# A minibinder against an Ideonella thioredoxin family protein

The target is a thioredoxin family protein from Ideonella, possibly a single domain of it.

Target sequence: MSTAESSPSSSPALLLACLCAAWCPTCVSYQEAFQALAAQHPEARLVWIDIEDHADALEAGDEDIPDIENFPTLLLLRDGQAVFHGTVLPHAQVAERLLQQAPSLRPLADASVRALARAVAGLAADPALDMG

The site spans loops and short helical stretches, which an 84-residue minibinder meets mainly with its first helix.

Starting binder sequence: SAEREAEKRLRRIQWRLVAARQNAEENGMSIDEMAELLKRMGFSSEVVERLGEEAKREPNLRAAYYRYVDLLMEHAERVVRRNQ

The predicted pose of the binder on its target:
């Protein structure tokens, strides 16, 4: 039985995180496109994670998280489970397609990606990271 | 633990090196220009200059960027793990 009080399920089912670095010029320019996308998709929660500013939180657990080979790197959570992780072209349309395809994506099995998902979900409890 | 702290240190170095390589590629930097970027990012001047000269031996600039990151990461691994 769901609780009789207003459900915390008012939080969006989808969380899309962008992992980026200030030293990367593509990241600097992509942030504006990502922010504009957040405004267009209130059904999802889009968060921006500077990996140096949040390194401690990303590494707080004892678990290995994936290496980052290129920026931007996206992580898409559906109901708290990672359904996409990877480097993407820095265009809002790519991220938008991921949001639209989210219901058909399968949860990822990779343990390091699941560890990253837990770290990002913990970070996302802080509304200061919201782009919307 | 000391090993976990080493892993965290190395991962942060790796993140910085990836960002620097992408910056260099996007801006068409020479290896000397990438070396200056790395110094501004906090890497040791002596190490950056020495390993940059080795990376320049690669046949082209893209190969040199990747070699440079590999050399810097190998150096970091030796320093971080030997000081445990």
């Amino acid at each position: 039985m769901s609780t009789a009080e207003s459900s915390p399920s008012s939080s969006p089912a989808l969380l899309l995180a962008c992992l980026c670095a200030a030293w990367c010029p593509t990241c600097v320019s992509y942030q504006e496109a990502f922010q504009a996308l957040a405004a267009q998709h209130p059904e999802a929660r889009l968060v921006w994670i500077d990996i140096e500013d949040h390194a401690d939180a990303l590494e707080a657990g004892d678990e290995d998280i994936p290496d980052i080979e290129n920026f931007p790197t996206l992580l898409l959570l559906r109901d708290g489970q990672a359904v996409f992780h990877g480097t993407v072209l820095p265009h809002a349309q790519v991220a938008e397609r991921l949001l639209q395809q989210a219901p058909s994506l399968r949860p990822l099995a990779d343990a390091s990606v699941r560890a990253l998902a837990r770290a990002v979900a913990g970070l996302a409890a802080d509304p200061a990271l919201d782009m919307g | 633990s000391a090993e976990r702290e080493a892993e965290k240190r190395l991962r942060r170095i790796q993140w910085r090196l990836v960002a620097a390589r992408q910056n260099a590629e996007e801006n068409g930097m020479s290896i000397d220009e990438m070396a200056e970027l790395l110094k501004r990012m906090g890497f040791s001047s002596e190490v950056v200059e020495r390993l940059g000269e080795e990376a320049k031996r690669e046949p082209n600039l893209r190969a040199a960027y990747y070699r440079y990151v590999d050399l810097l990461m190998e150096h970091a691994e030796r320093v971080v793990r030997r000081n445990q």

On the target, an acidic stretch from Glu52 to Glu69, interspersed with isoleucines, lies beside an uncharged patch around Trp23, Pro25 and Phe71. All structures and outcomes here are model predictions, untested by experiment. Each candidate makes its substitutions in the running best, initially the starting binder.

## The acidic stretch and the Trp23 patch

R11Y+V18I, compared with the running best, is predicted to bind far worse. Binder Arg11 had formed a salt bridge with target Glu59 and packed against Ile65, while binder Val18 rested on target Phe71. Tyrosine gives up the charge and isoleucine adds bulk. The model cannot place this candidate reliably, so its new contacts are unknown.

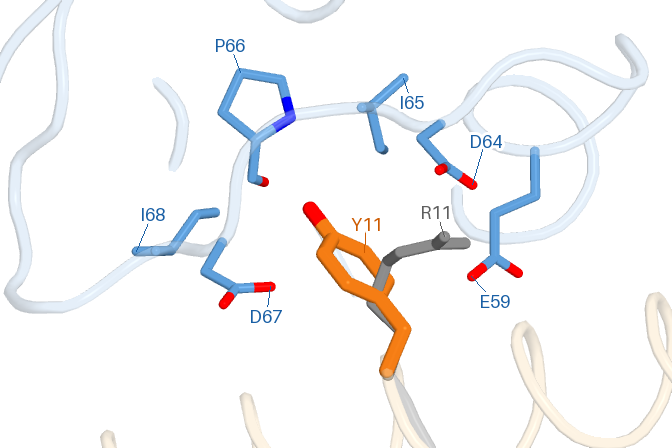
R11Y laid onto the earlier pose near target Glu59 and Ile65, with the old side chain gray, the new one orange and target residues blue. The close-ups each come from a single predicted structure, whose polar contacts are dashed; the text counts only contacts that most of the models share.

Swapped into the running best, R4Y+R12E severely impairs predicted binding, leaving no trustworthy pose. Binder Arg4 had touched target Asp62, and binder Arg12 had paired with target Asp56 and Glu59. A glutamate facing those two carboxylates would probably be repelled.

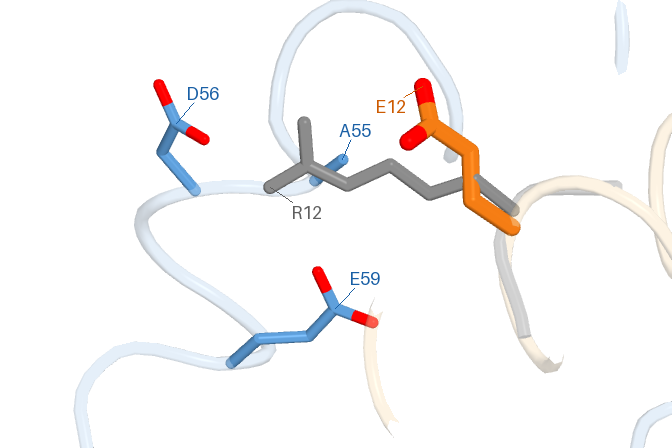
R12E laid onto the earlier pose, with target Ala55, Asp56 and Glu59.

Against the running best, R11Q+R40Q loses heavily on predicted affinity, and its placement is uncertain. Glutamine can hydrogen-bond but cannot replace the salt bridge to target Glu59. Since binder Arg40 only grazed target Trp23, position 11 is the likelier cause.

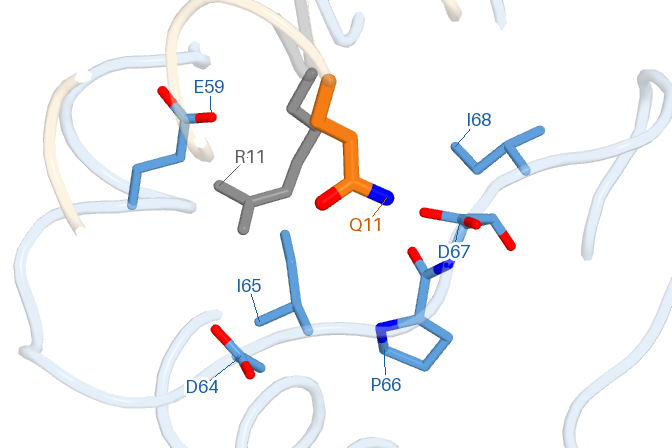
R11Q laid onto the earlier pose, with target Glu59, Asp64 and Ile65.

The N23S+R40E substitutions greatly reduce predicted affinity, and no dependable pose emerges. Binder Asn23 had hydrogen-bonded to the backbone of target Trp23 and packed against Pro25. Serine may be too short to do both, while Glu40 makes the binder less positive toward an acidic partner.

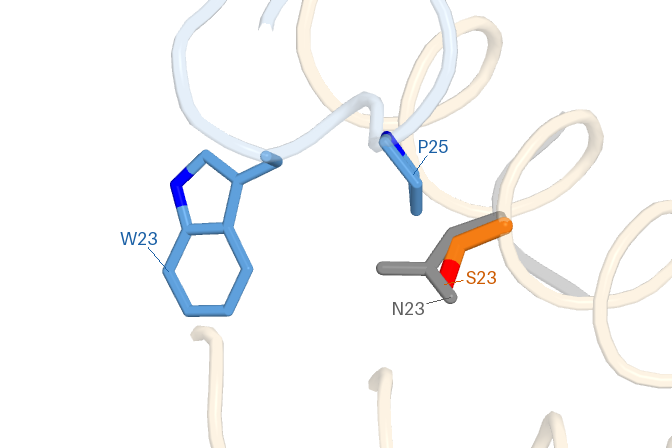
N23S, with target Trp23 and Pro25.

Per the model, binding after R12Q+V18T moves sharply downward, without a settled pose. Merely neutralizing binder position 12 forfeits its salt bridges to target Asp56 and Glu59. Threonine also puts a hydroxyl where valine offered target Phe71 a methyl group. Either could matter.

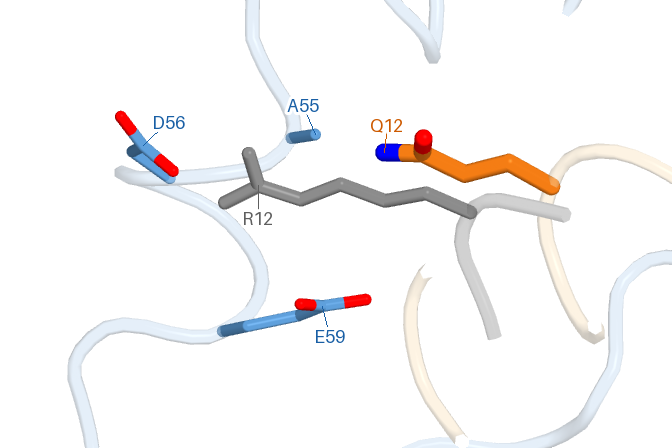
R12Q, with target Ala55, Asp56 and Glu59.

Next to the running best, R16K+M41I is predicted to bind much worse. Binder Ile41 still packs against target Trp23, as methionine did, but binder Lys16 hardly reaches target Glu52, arginine's salt-bridge partner. Charge alone may not suffice here without arginine's longer reach.

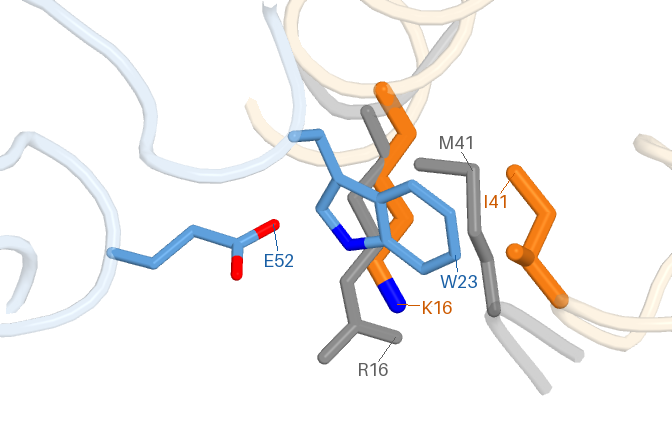
R16K+M41I, with target Trp23 and Glu52.

Q14E+N23D comes out far worse than the running best in the prediction, with no reliable placement. Binder Gln14 and Asn23 had hydrogen-bonded to the backbone at target Ile68 and Trp23, respectively. Replacing amides with carboxylates removes hydrogen-bond donors and adds negative charge, both plausible costs.

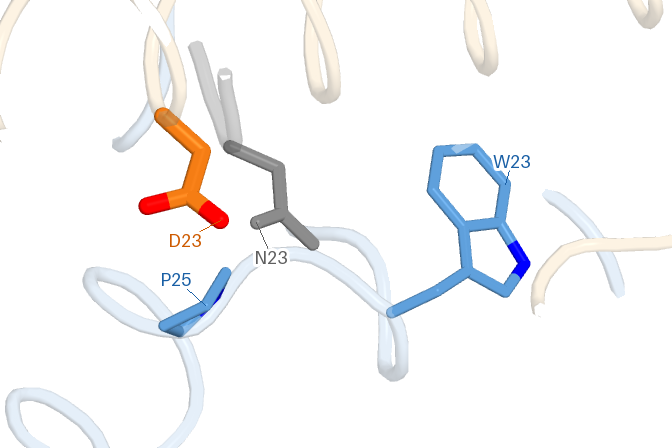
N23D, with target Trp23 and Pro25.

## The Asp64 loop and the Pro25 edge

Introduced into the running best, E7R+R11K boosts predicted binding and is carried forward. Binder Glu7 had sat close to the like-charged target Asp64; Arg7 instead packs against it and hydrogen-bonds to the Asp62 backbone. Binder Lys11 trades target Glu59 for salt bridges with Asp64 and Asp67, and bonds to the Ile65 backbone. Relieved repulsion probably helps, though the two effects cannot be separated.

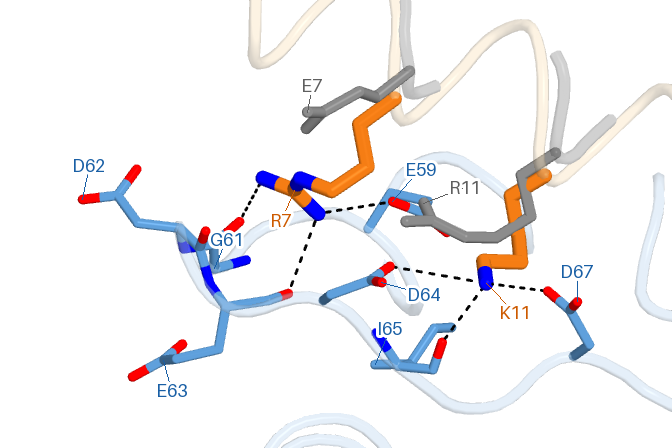
E7R+R11K, with target Glu59, Asp62, Asp64, Ile65 and Asp67.

K11R+E26Y wins on predicted affinity and becomes the running best. Restored binder Arg11 pairs with target Glu59 and Asp64, giving up Asp67, and binder Arg7 loses its backbone bond. Binder Tyr26 keeps glutamate's packing against target Pro25 but drops its hydrogen bonds to Thr26. Aromatic rings often sit well on proline, which may compensate, as may shedding a negative charge.

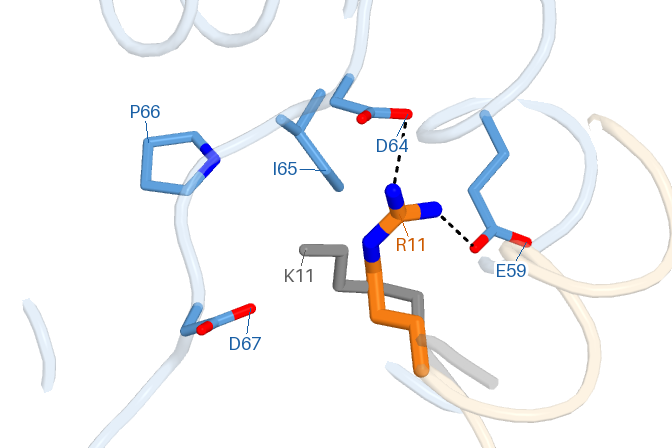
K11R, with target Glu59, Asp64, Ile65 and Asp67.

The R4H+R40Y substitutions reduce predicted affinity. Binder His4 exchanges arginine's salt bridge with target Asp62 for a hydrogen bond to the Gly61 backbone. Binder Tyr40 gains packing against target Trp23, while binder Arg16 stops packing against target Glu52. The new contacts apparently do not repay the loss of two positive charges.

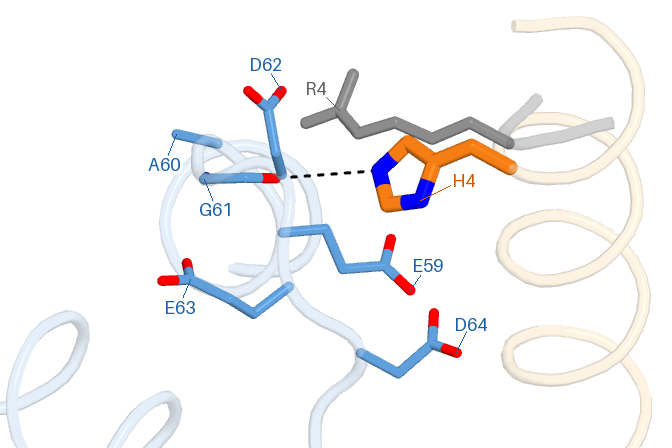
R4H, with target Glu59, Gly61, Asp62 and Asp64.

With R11L+R21F, modelled binding falls steeply and the pose becomes uncertain. Leucine might still pack against target Ile65 but cannot pair with Glu59 or Asp64, and phenylalanine cannot make binder Arg21's hydrogen bond to target Asn70. Tyrosine, glutamine and leucine at position 11 all accompany large losses, suggesting that its charge matters.

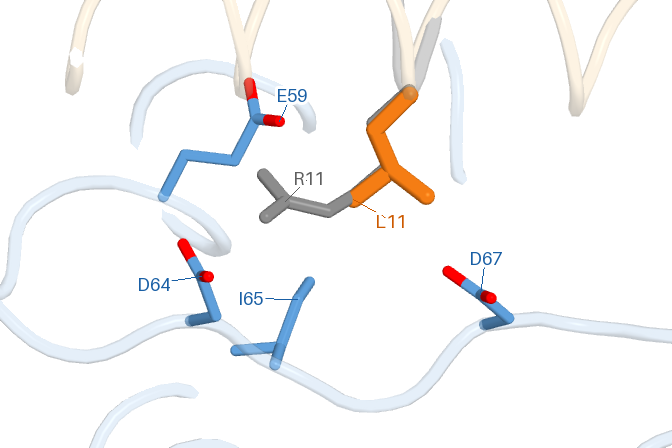
R11L laid onto the earlier pose, with target Glu59, Asp64 and Ile65.

Next to the running best, Y26E+E58M is expected to bind worse. Binder Glu26 recovers the hydrogen bonds to target Thr26, while binder Arg7 loses its packing against target Asp64. Binder position 58 makes no lasting contact either way, so the result hints that tyrosine is worth more than those bonds.

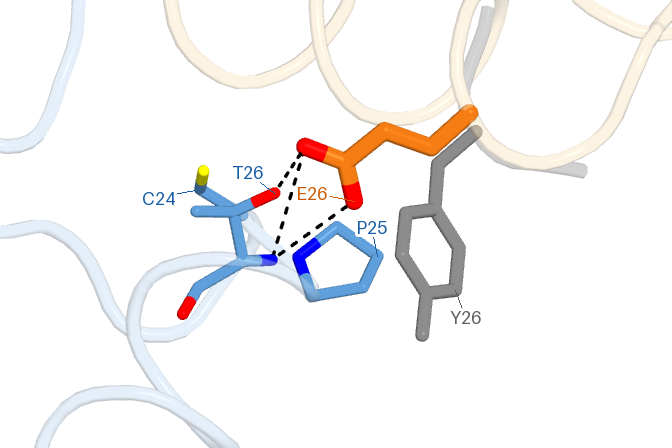
Y26E, with target Cys24, Pro25 and Thr26.

## The middle of the binding helix

Q14R+E46D is predicted to bind better and takes over as the running best. Binder Arg14 packs against target Asp67, replacing glutamine's hydrogen bond to the Ile68 backbone. No salt bridge appears, but extra positive charge may suit this acidic loop. Binder position 46 has no steady target contact before or after, making Arg14 the likelier contributor.

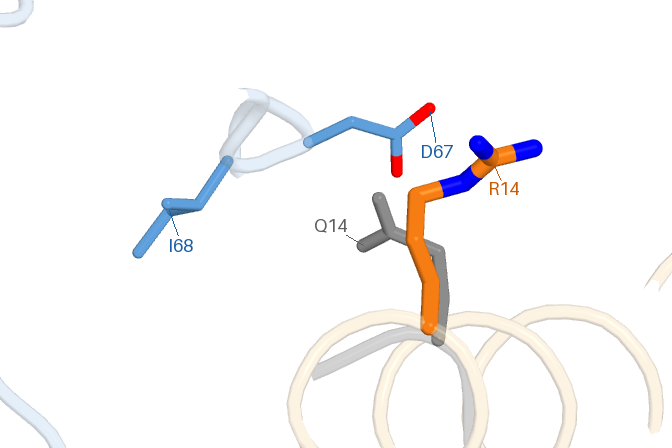
Q14R, with target Asp67 and Ile68.

Swapped in, W15P+Q22D badly impairs predicted binding, and the model finds no convincing pose. Binder Trp15 had covered target Ile51, Ala55 and Ile68; proline removes that broad nonpolar surface and tends to disrupt helices. Binder Gln22 had packed against target Cys24, Asn70 and Phe71 and bonded to the Phe71 backbone, a role the shorter, charged aspartate is unlikely to fill.

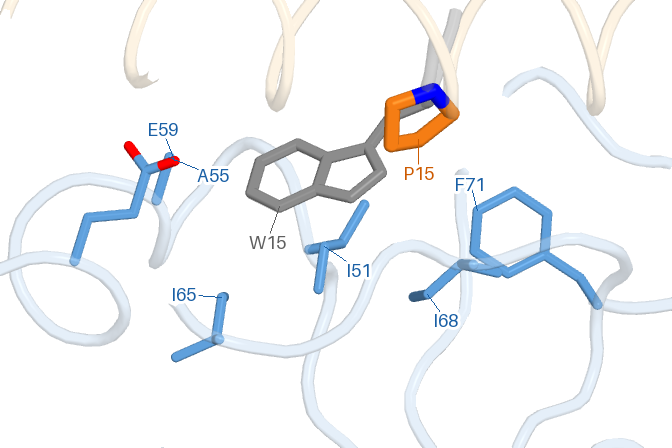
W15P laid onto the earlier pose, with target Ile51, Ala55 and Ile68.

Against the running best, R14L+A19N loses by a wide margin on predicted affinity. Binder Leu14 still touches target Asp67, but without a complementary charge. Binder Asn19 gains a hydrogen bond to the target Cys24 backbone and loses alanine's contact with Phe71. Binder Trp15 and Leu37 also lose contact with target Ile68 and Trp23, respectively, suggesting that the larger residue at 19 disturbs a close fit.

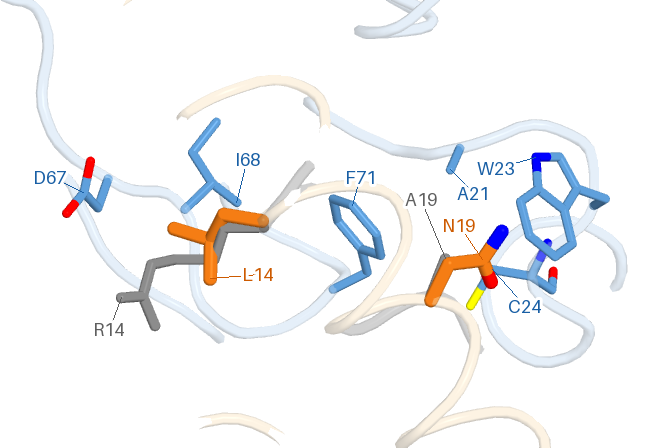
R14L+A19N, with target Trp23, Cys24, Asp67 and Phe71.

The R16K+Y26E substitutions sharply reduce predicted affinity. Binder Lys16 again loses the salt bridge to target Glu52, despite gains elsewhere: binder Glu26 bonds to target Thr26, and binder Arg4 pairs with target Asp62. Both candidates containing R16K fare very poorly, which points toward arginine at this position.

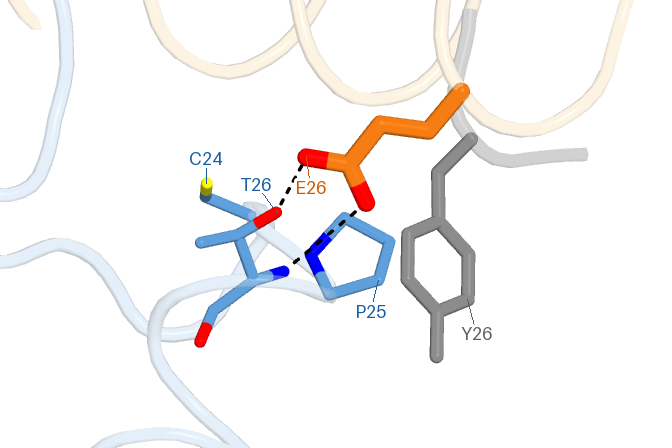
Y26E, with target Cys24, Pro25 and Thr26.

## The whole interface

The best design overall is the Q14R+E46D candidate, which differs from the start by E7R+Q14R+E26Y+E46D. It is predicted to bind far better than the starting binder, with a confidently modelled interface.

Final binder sequence: SAEREARKRLRRIRWRLVAARQNAEYNGMSIDEMAELLKRMGFSSDVVERLGEEAKREPNLRAAYYRYVDLLMEHAERVVRRNQ

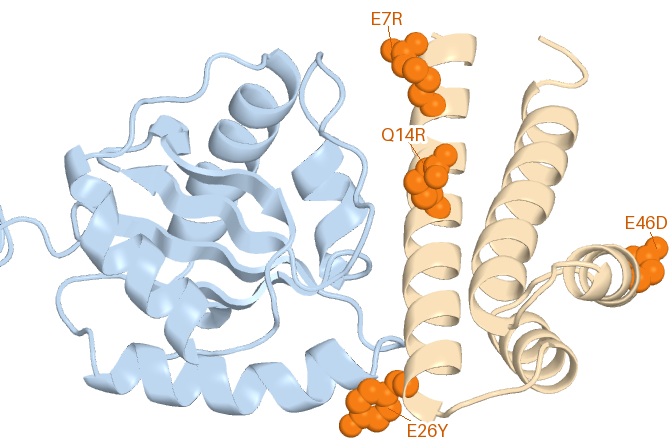
The final complex, with the target pale blue, the binder pale orange and side chains that differ from the start as orange spheres.

Because substitutions come in pairs, individual preferences remain inferences. Along the target's acidic stretch, the predictions favor positive binder side chains: Arg7 facing Asp64, Arg11 between Glu59 and Asp64, Arg12 at Asp56 and Glu59, Arg14 beside Asp67, and Arg16 at Glu52. Lysine appears workable at 11 but not at 16. The binder also retains Arg4 near the acidic loop and Arg21 at target Asn70.

For nonpolar packing, the predictions favor binder Trp15 over target Ile51 and Ile68, compact Val18 and Ala19 against target Phe71, and Tyr26 on target Pro25, with binder Leu37 and Met41 covering target Trp23. Neutral amides at binder positions 22 and 23 supply hydrogen bonds to the target backbone.

They disfavor removing the positive charges that face target carboxylates, adding acidic residues to the binding face, putting proline in the helix and crowding position 19. An extra hydrogen bond appears to be a poor exchange for a salt bridge or close nonpolar packing.